Interviewer: What is the target?

Designer: A DUF2294 family protein from an Actinomycetes bacterium, possibly just one domain of it.

Interviewer: And the site?

Designer: A mostly helical surface, met by two helices of a 78-residue minibinder. Every structure and binding outcome here is predicted, not measured.

Interviewer: The target sequence is: MASDSKSRDDMRMRICDAVVGAMRDATGRGPTGARCTIDRDVVYVYLQDGLSSAERTLVERGRGAAVLTLRRTYQDAARNDMTRAVTAITGREVRAFMSADHVDPDCSVEVFVLGDRLAADAD

The starting binder, our first baseline, is: KRKRDDDFVVNLDSDGDEDALRDISPEDQRRAQRAFRRILRELRKLEEERGVNGADDIAEVKRQMRHWQRNHGVPVEE

This is the structural model for those sequences.
């Protein structure tokens, strides 16, 4: 009971770290806020403070469309790294990946739909 | 009349901390470069319209662009 809750907290933290790391690798700067929820076969990571100083300047001046376009490029580039990390941490395949970005407020979400458990030798 | 130095990107970060190159299509590479250049263009417009010194923001975007090119194996001859 308590050990199961701690194990899920550890898994959520590892997923957050992996997703933040993948975004940092893609952008040169990662978000500073991350929160993971695991609801059966759906894992989602809510990210905050992902915009750089230059991007915030553009958003504040009404030029956020250019920022959204760049952010989608980052998410496409990070997709494979994020999905591989989630599979490694959960032991389950990722059947679908979805992402969305928002610039004001500065937040985004990465969503992973999990499939079958991979070979159970590591369980 | 701004000097154009962003078309010639020298790979100054040739350290070996990572070599995790990502495969993306040539079309996605061109889309990414257009997105970066659009950001730079918008920052330069703000400098002209508001008289604001945007040099730090422009340098930051150029650093991000070089990081992207390095991670995706883009030759630095553009």
């Amino acid at each position: 009971m308590a050990s199961d809750s701690k194990s899920r907290d550890d898994m959520r933290m590892r997923i957050c770290d992996a997703v933040v790391g993948a975004m940092r690798d893609a952008t040169g700067r990662g978000p500073t806020g991350a929160r993971c929820t695991i609801d059966r076969d759906v894992v989602y990571v809510y990210l905050q403070d992902g915009l750089s100083s230059a991007e915030r300047t553009l958003v504040e001046r009404g030029r956020g469309a250019a920022v959204l376009t760049l952010r989608r490029t980052y998410q496409d580039a990070a997709r494979n790294d994020m999905t591989r990390a989630v599979t490694a941490i959960t032991g389950r395949e990722v059947r679908a990946f979805m992402s969305a970005d928002h610039v004001d407020p500065d937040c985004s979400v990465e969503v992973f739909v999990l499939g079958d458990r991979l070979a159970a030798d590591a369980d | 009349k701004r000097k154009r130095d962003d078309d010639f990107v020298v790979n100054l970060d040739s350290d070996g901390d990572e070599d995790a190159l990502r495969d993306i299509s040539p079309e996605d590479q061109r889309r990414a470069q257009r997105a970066f250049r659009r950001i730079l263009r918008e920052l330069r417009k703000l400098e002209e319209e508001r008289g604001v010194n945007g040099a730090d923001d422009i340098a930051e975007v150029k650093r991000q662009m070089r990081h992207w090119q390095r991670n995706h194996g883009v030759p630095v001859e553009e």

The first trial is F36K. In the binder's first helix, F36 rests against target L70 and Y74. Would the substitution be a predicted gain or loss for binding?

Designer: A loss. The model no longer places the binder reliably. Lysine probably suits this greasy patch poorly, bringing a charge where an aromatic ring sat.

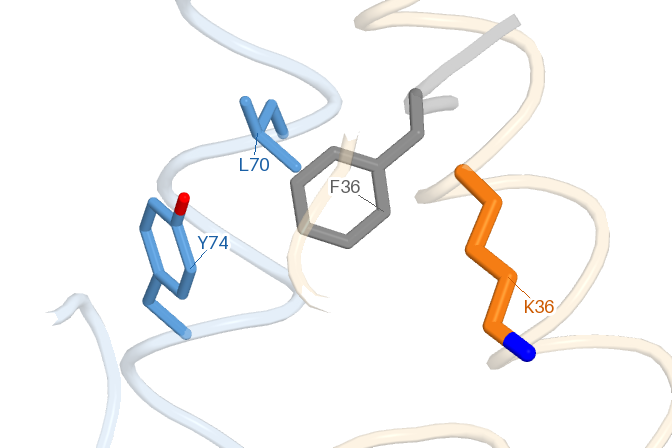
F36K overlaid on the baseline pose beside target L70 and Y74, with the old side chain gray, the new one orange and target residues blue. Dashes in these pictures mark polar contacts in a single prediction; the text follows the consensus of the predictions, so the two can differ.

Interviewer: Further along that helix, L43 touches target L58. Is L43G expected to bind worse?

Designer: Yes, worse, and its placement is uncertain. Glycine removes the hydrophobic side chain and tends to loosen helices, and either could matter.

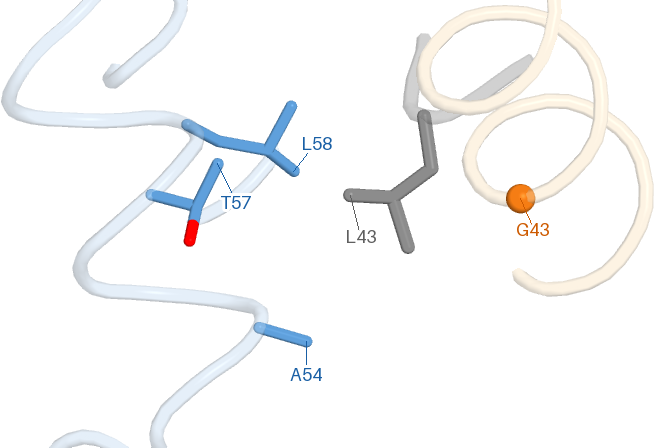
L43G overlaid on the baseline pose, with target A54, T57 and L58.

Interviewer: In the second helix, binder E60 hydrogen-bonds to the backbone of target A54. Does E60R lose predicted affinity?

Designer: Yes, and no dependable pose emerges. A54 lies near the start of a target helix, where exposed backbone NH groups welcome a carboxylate. Arginine presumably cannot fill that role.

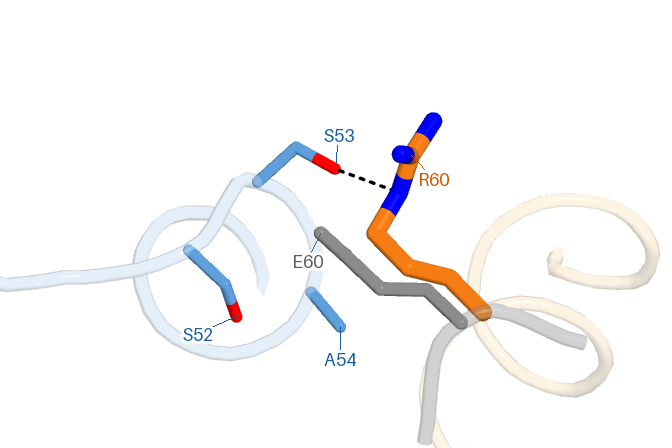
E60R with target S52, S53 and A54.

Interviewer: Binder A35 contacts target L70, while binder R50 sits near the like-charged target R61. Is A35P/R50K a computed gain or loss?

Designer: A loss, with the docking left unclear. Proline can disrupt the first helix, and lysine retains the positive charge near R61, but this trial cannot separate their effects.

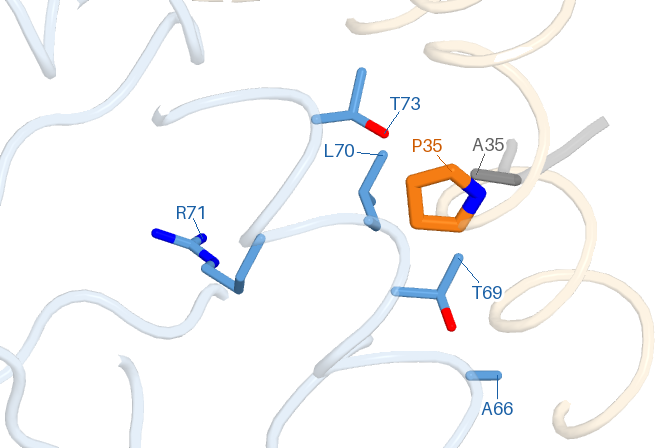
A35P overlaid on the baseline pose, with target A66, T69, L70, R71 and T73.

Interviewer: Binder L46, in the first helix, leans on target R61. Should L46A bind worse in the model?

Designer: Yes, worse, without a trustworthy pose. Arginine has a nonpolar stem that leucine can cover, and alanine is probably too short to do so.

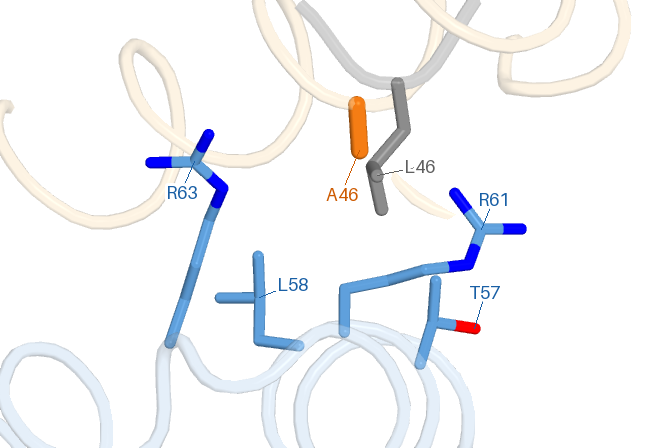
L46A with target T57, L58, R61 and R63.

Interviewer: Now R50E alone, changing the binder arginine that sits near target R61. Is affinity predicted to drop?

Designer: No, predicted affinity rises greatly. E50 forms a salt bridge with R61, so the likely reason is repulsion turned into attraction. Binder R38 also gains a hydrogen bond to target T69, and binder E42 and L46 settle against target R63. R50E joins the baseline.

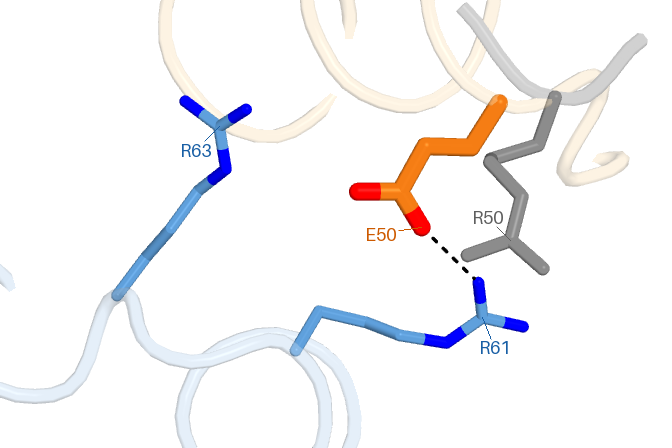
R50E with target R61 and R63.

Interviewer: H67, in the binder's second helix, hydrogen-bonds to the backbone of target D25 and touches G28. Would H67Y be a predicted gain or loss?

Designer: Neither one. Tyrosine keeps those interactions and also lies against target D25 and T27, while binder W68 reaches target A26. However, binder N71 loses its hydrogen bond to the D25 backbone. These changes may cancel, and H67 stays.

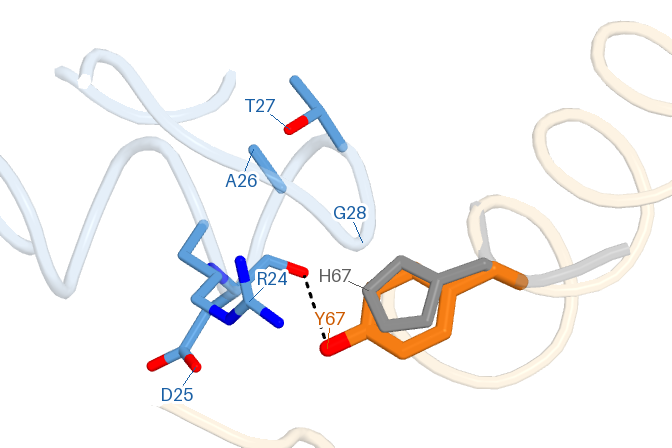
H67Y with target R24, D25, A26, T27 and G28.

Interviewer: Binder L46 now contacts target R61 and R63, and binder E60 touches target S53 while bonding to the A54 backbone. Is L46M/E60Y expected to bind worse?

Designer: Yes, far worse, and the model cannot settle on a pose. Tyrosine, like arginine earlier, lacks the carboxylate, while methionine may fit differently from leucine. Either or both could be responsible.

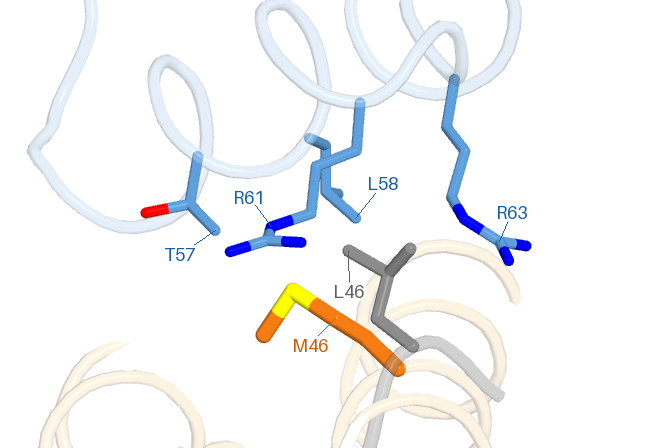
L46M with target T57, L58, R61 and R63.

Interviewer: Binder E50 holds its salt bridge with target R61. Does E50W lose computed affinity?

Designer: Yes, a great deal, and the binding arrangement becomes doubtful. Tryptophan can stack against arginine, but here that apparently cannot replace a complementary charge.

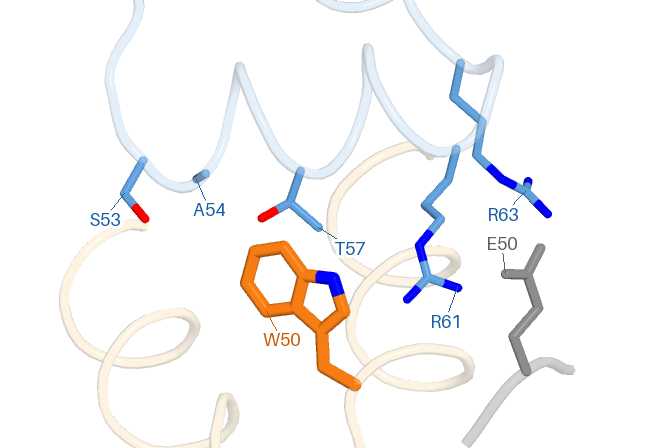
E50W overlaid on the baseline pose, with target S53, A54, T57, R61 and R63.

Interviewer: L43I/E50D changes the binder residues that meet target L58 and R61, respectively. A modelled gain or loss?

Designer: A loss. Isoleucine still touches L58 and aspartate still pairs with R61, so the contacts don't explain it. Isoleucine's branching or aspartate's shorter reach might be less comfortable in this helix.

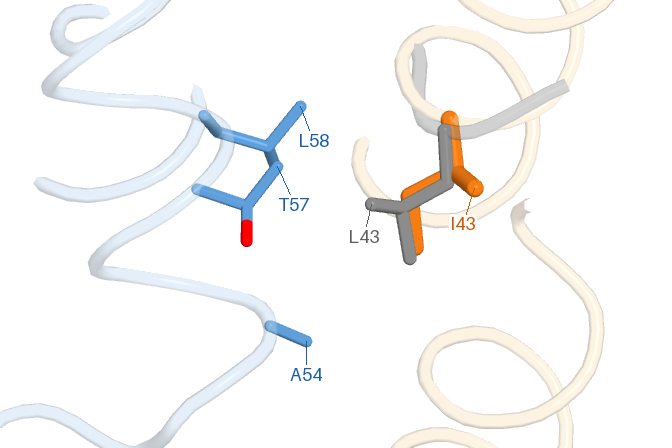
L43I with target A54, T57 and L58.

Interviewer: Binder V9 is in a loop with no lasting target contact, while I39, in the first helix, nestles among target L58, A66, V67 and L70. Is V9D/I39M predicted to bind worse?

Designer: No, better. M39 keeps those partners and reaches target E55, and binder R38 picks up target A65. D9 makes no lasting contact. Methionine's longer, flexible chain may fill the space better, though neither substitution is tested alone. Both enter the baseline.

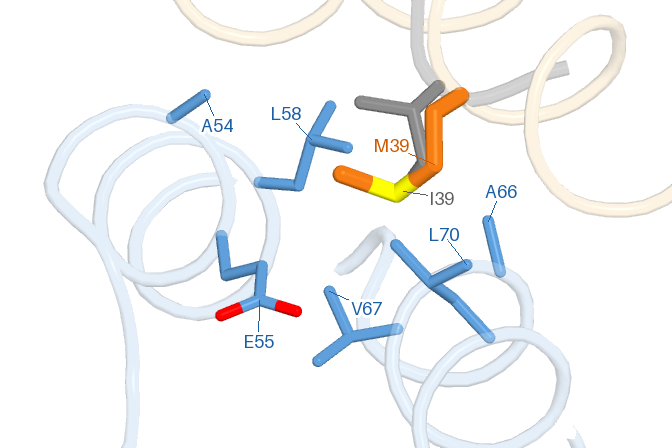
I39M with target A54, E55, L58, A66, V67 and L70.

Interviewer: In the same helix, binder E42 touches target L58 and R63 and forms a salt bridge with R63. Does E42D lose predicted affinity?

Designer: No, it is about preserved. D42 keeps its interactions with R63 but leaves L58, and the pose shifts. Binder R31, E60 and Q64 gain contacts with target T69, A54 and S52, respectively, while binder F36 loses target Y74 and R38 loses target A65 and T69. Keeping the charge may be enough here. The baseline retains E42.

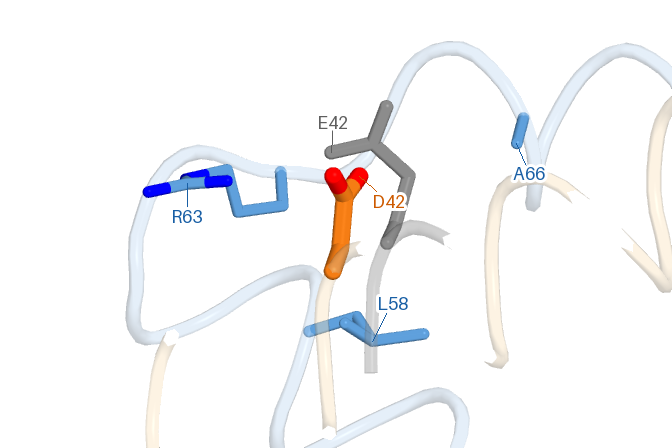
E42D with target L58, R63 and A66.

Interviewer: Binder loop residues D17 and L21 have no steady partners on the target. Would D17W/L21W be a predicted gain or loss?

Designer: A large loss. W21 only grazes target D25 and D81, and W17 finds no regular partner. The contacts offer little explanation, although such bulky rings could disturb the binder's loop.

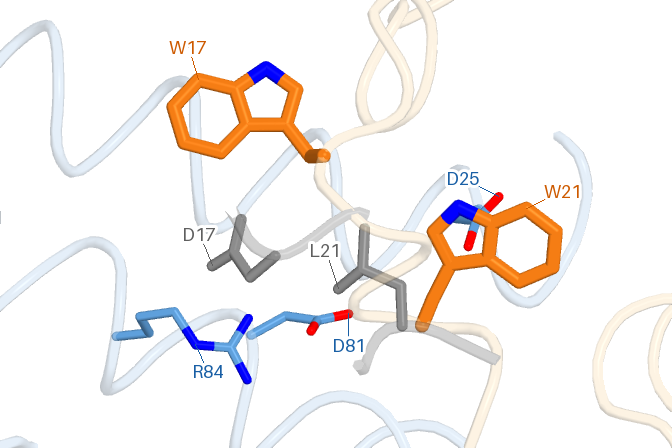
L21W and D17W, with target D25, D81 and R84.

Interviewer: K3, in the loop at the binder's N-terminus, also lacks a steady contact. Is K3Q expected to bind worse?

Designer: Yes, worse, though Q3 has no steady contact either. Binder A35 loses target L70, and R38 loses target A65 and A66. Meanwhile binder E60 and V61 come against target A54, with V61 also touching L58. Why this substitution would redistribute the contacts is unclear.

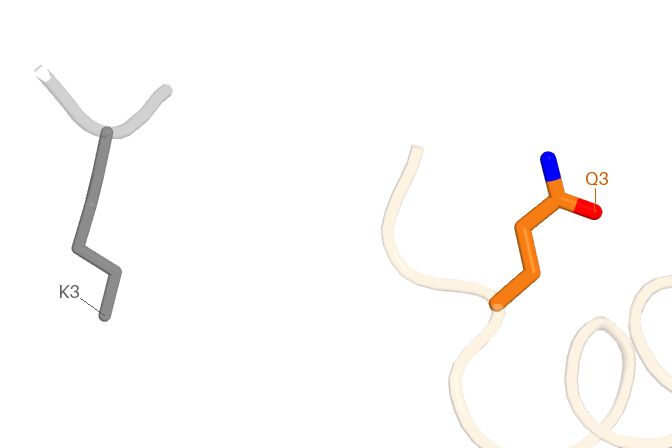
K3Q with the old binder overlaid on the new pose, and no target residue near enough to draw.

Interviewer: Binder D5 is a loop residue without a regular partner, and Q64, in the second helix, just brushes target T27, S52 and Y74. Does D5N/Q64D lose computed affinity?

Designer: No, it gains predicted affinity. N5 still has no regular partner, and D64 brushes the same residues. Elsewhere, binder L46 reaches target L58 and binder E60 hydrogen-bonds to target S52. Closer seating may be the reason, but neither substitution can be singled out. Both are carried forward.

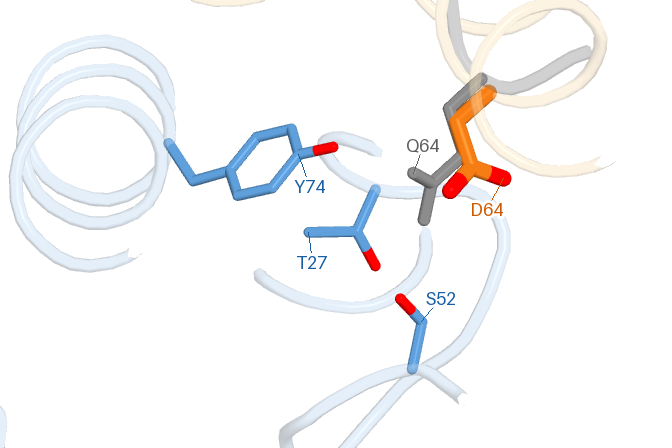
Q64D with target T27, S52 and Y74.

Interviewer: Binder R4 is in a loop without steady contact, and H72, in the second helix, rests on target A26. Is R4S/H72F a predicted gain or loss?

Designer: A large loss, leaving no credible pose. Phenylalanine lacks histidine's polar atoms and serine removes a positive charge, but the cause is unresolved.

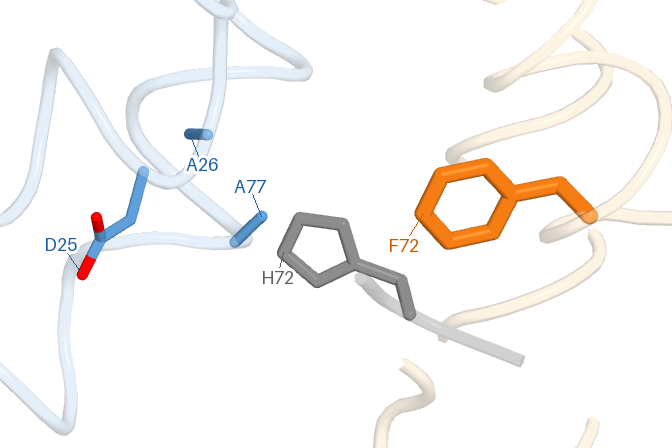
H72F overlaid on the baseline pose, with target D25, A26 and A77.

Interviewer: K3Q/S14P changes two binder loop residues, neither in lasting contact with the target. Does the model expect worse binding?

Designer: Yes, far worse. Neither new residue makes a steady contact, yet the pose moves. Binder A35, R38 and M39 lose target L70, A66 and E55, respectively, while binder D57 rests against target T57 and binder V61 meets target A54 and L58. This resembles K3Q alone, but the baseline has changed, so the larger loss cannot simply be assigned to proline.

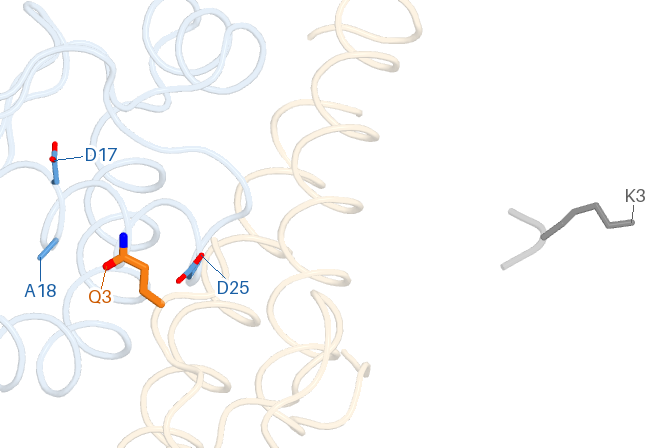
K3Q with the old binder overlaid on the new pose, and target D17, A18 and D25.

Interviewer: Which design comes out best overall?

Designer: The one carrying D5N/V9D/I39M/R50E/Q64D. It is predicted to bind far better than the start, with a confidently modelled interface.

Its sequence is: KRKRNDDFDVNLDSDGDEDALRDISPEDQRRAQRAFRRMLRELRKLEEEEGVNGADDIAEVKRDMRHWQRNHGVPVEE

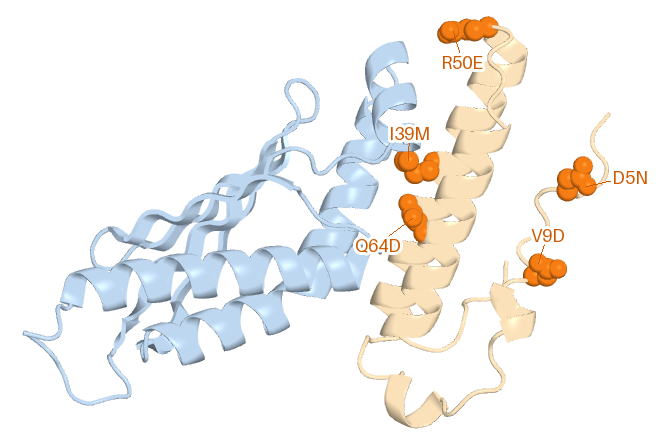
The final complex, with the target pale blue, the binder pale orange and side chains that differ from the start as orange spheres.

Interviewer: So what does this target want from a binder?

Designer: The predictions favor a nonpolar face on the first helix, with F36 against target L70 and Y74, M39 among target L58, A66, V67 and L70, and leucines at 43 and 46 covering target L58 and, for L46, the nearby arginines. Beside it they favor acidic side chains, above all E50 opposite target R61. Glutamate or aspartate at 42 pairs with target R63, as does binder E49.

On the second helix, they favor E60 bonding to target S52 and the S53 and A54 backbone. Histidine or tyrosine at 67 serves the target's D25 backbone. Binder W68 lies against target T73, Y74 and A77, and binder D57 and N71 add hydrogen bonds, though those positions, like 49, are untested.

The predictions argue against lysine at 36, tiny side chains at 43 or 46, and arginine at 50 or 60 or tryptophan at 50. They also favor caution with the binder's loops, where a residue with no steady target contact can still affect predicted binding.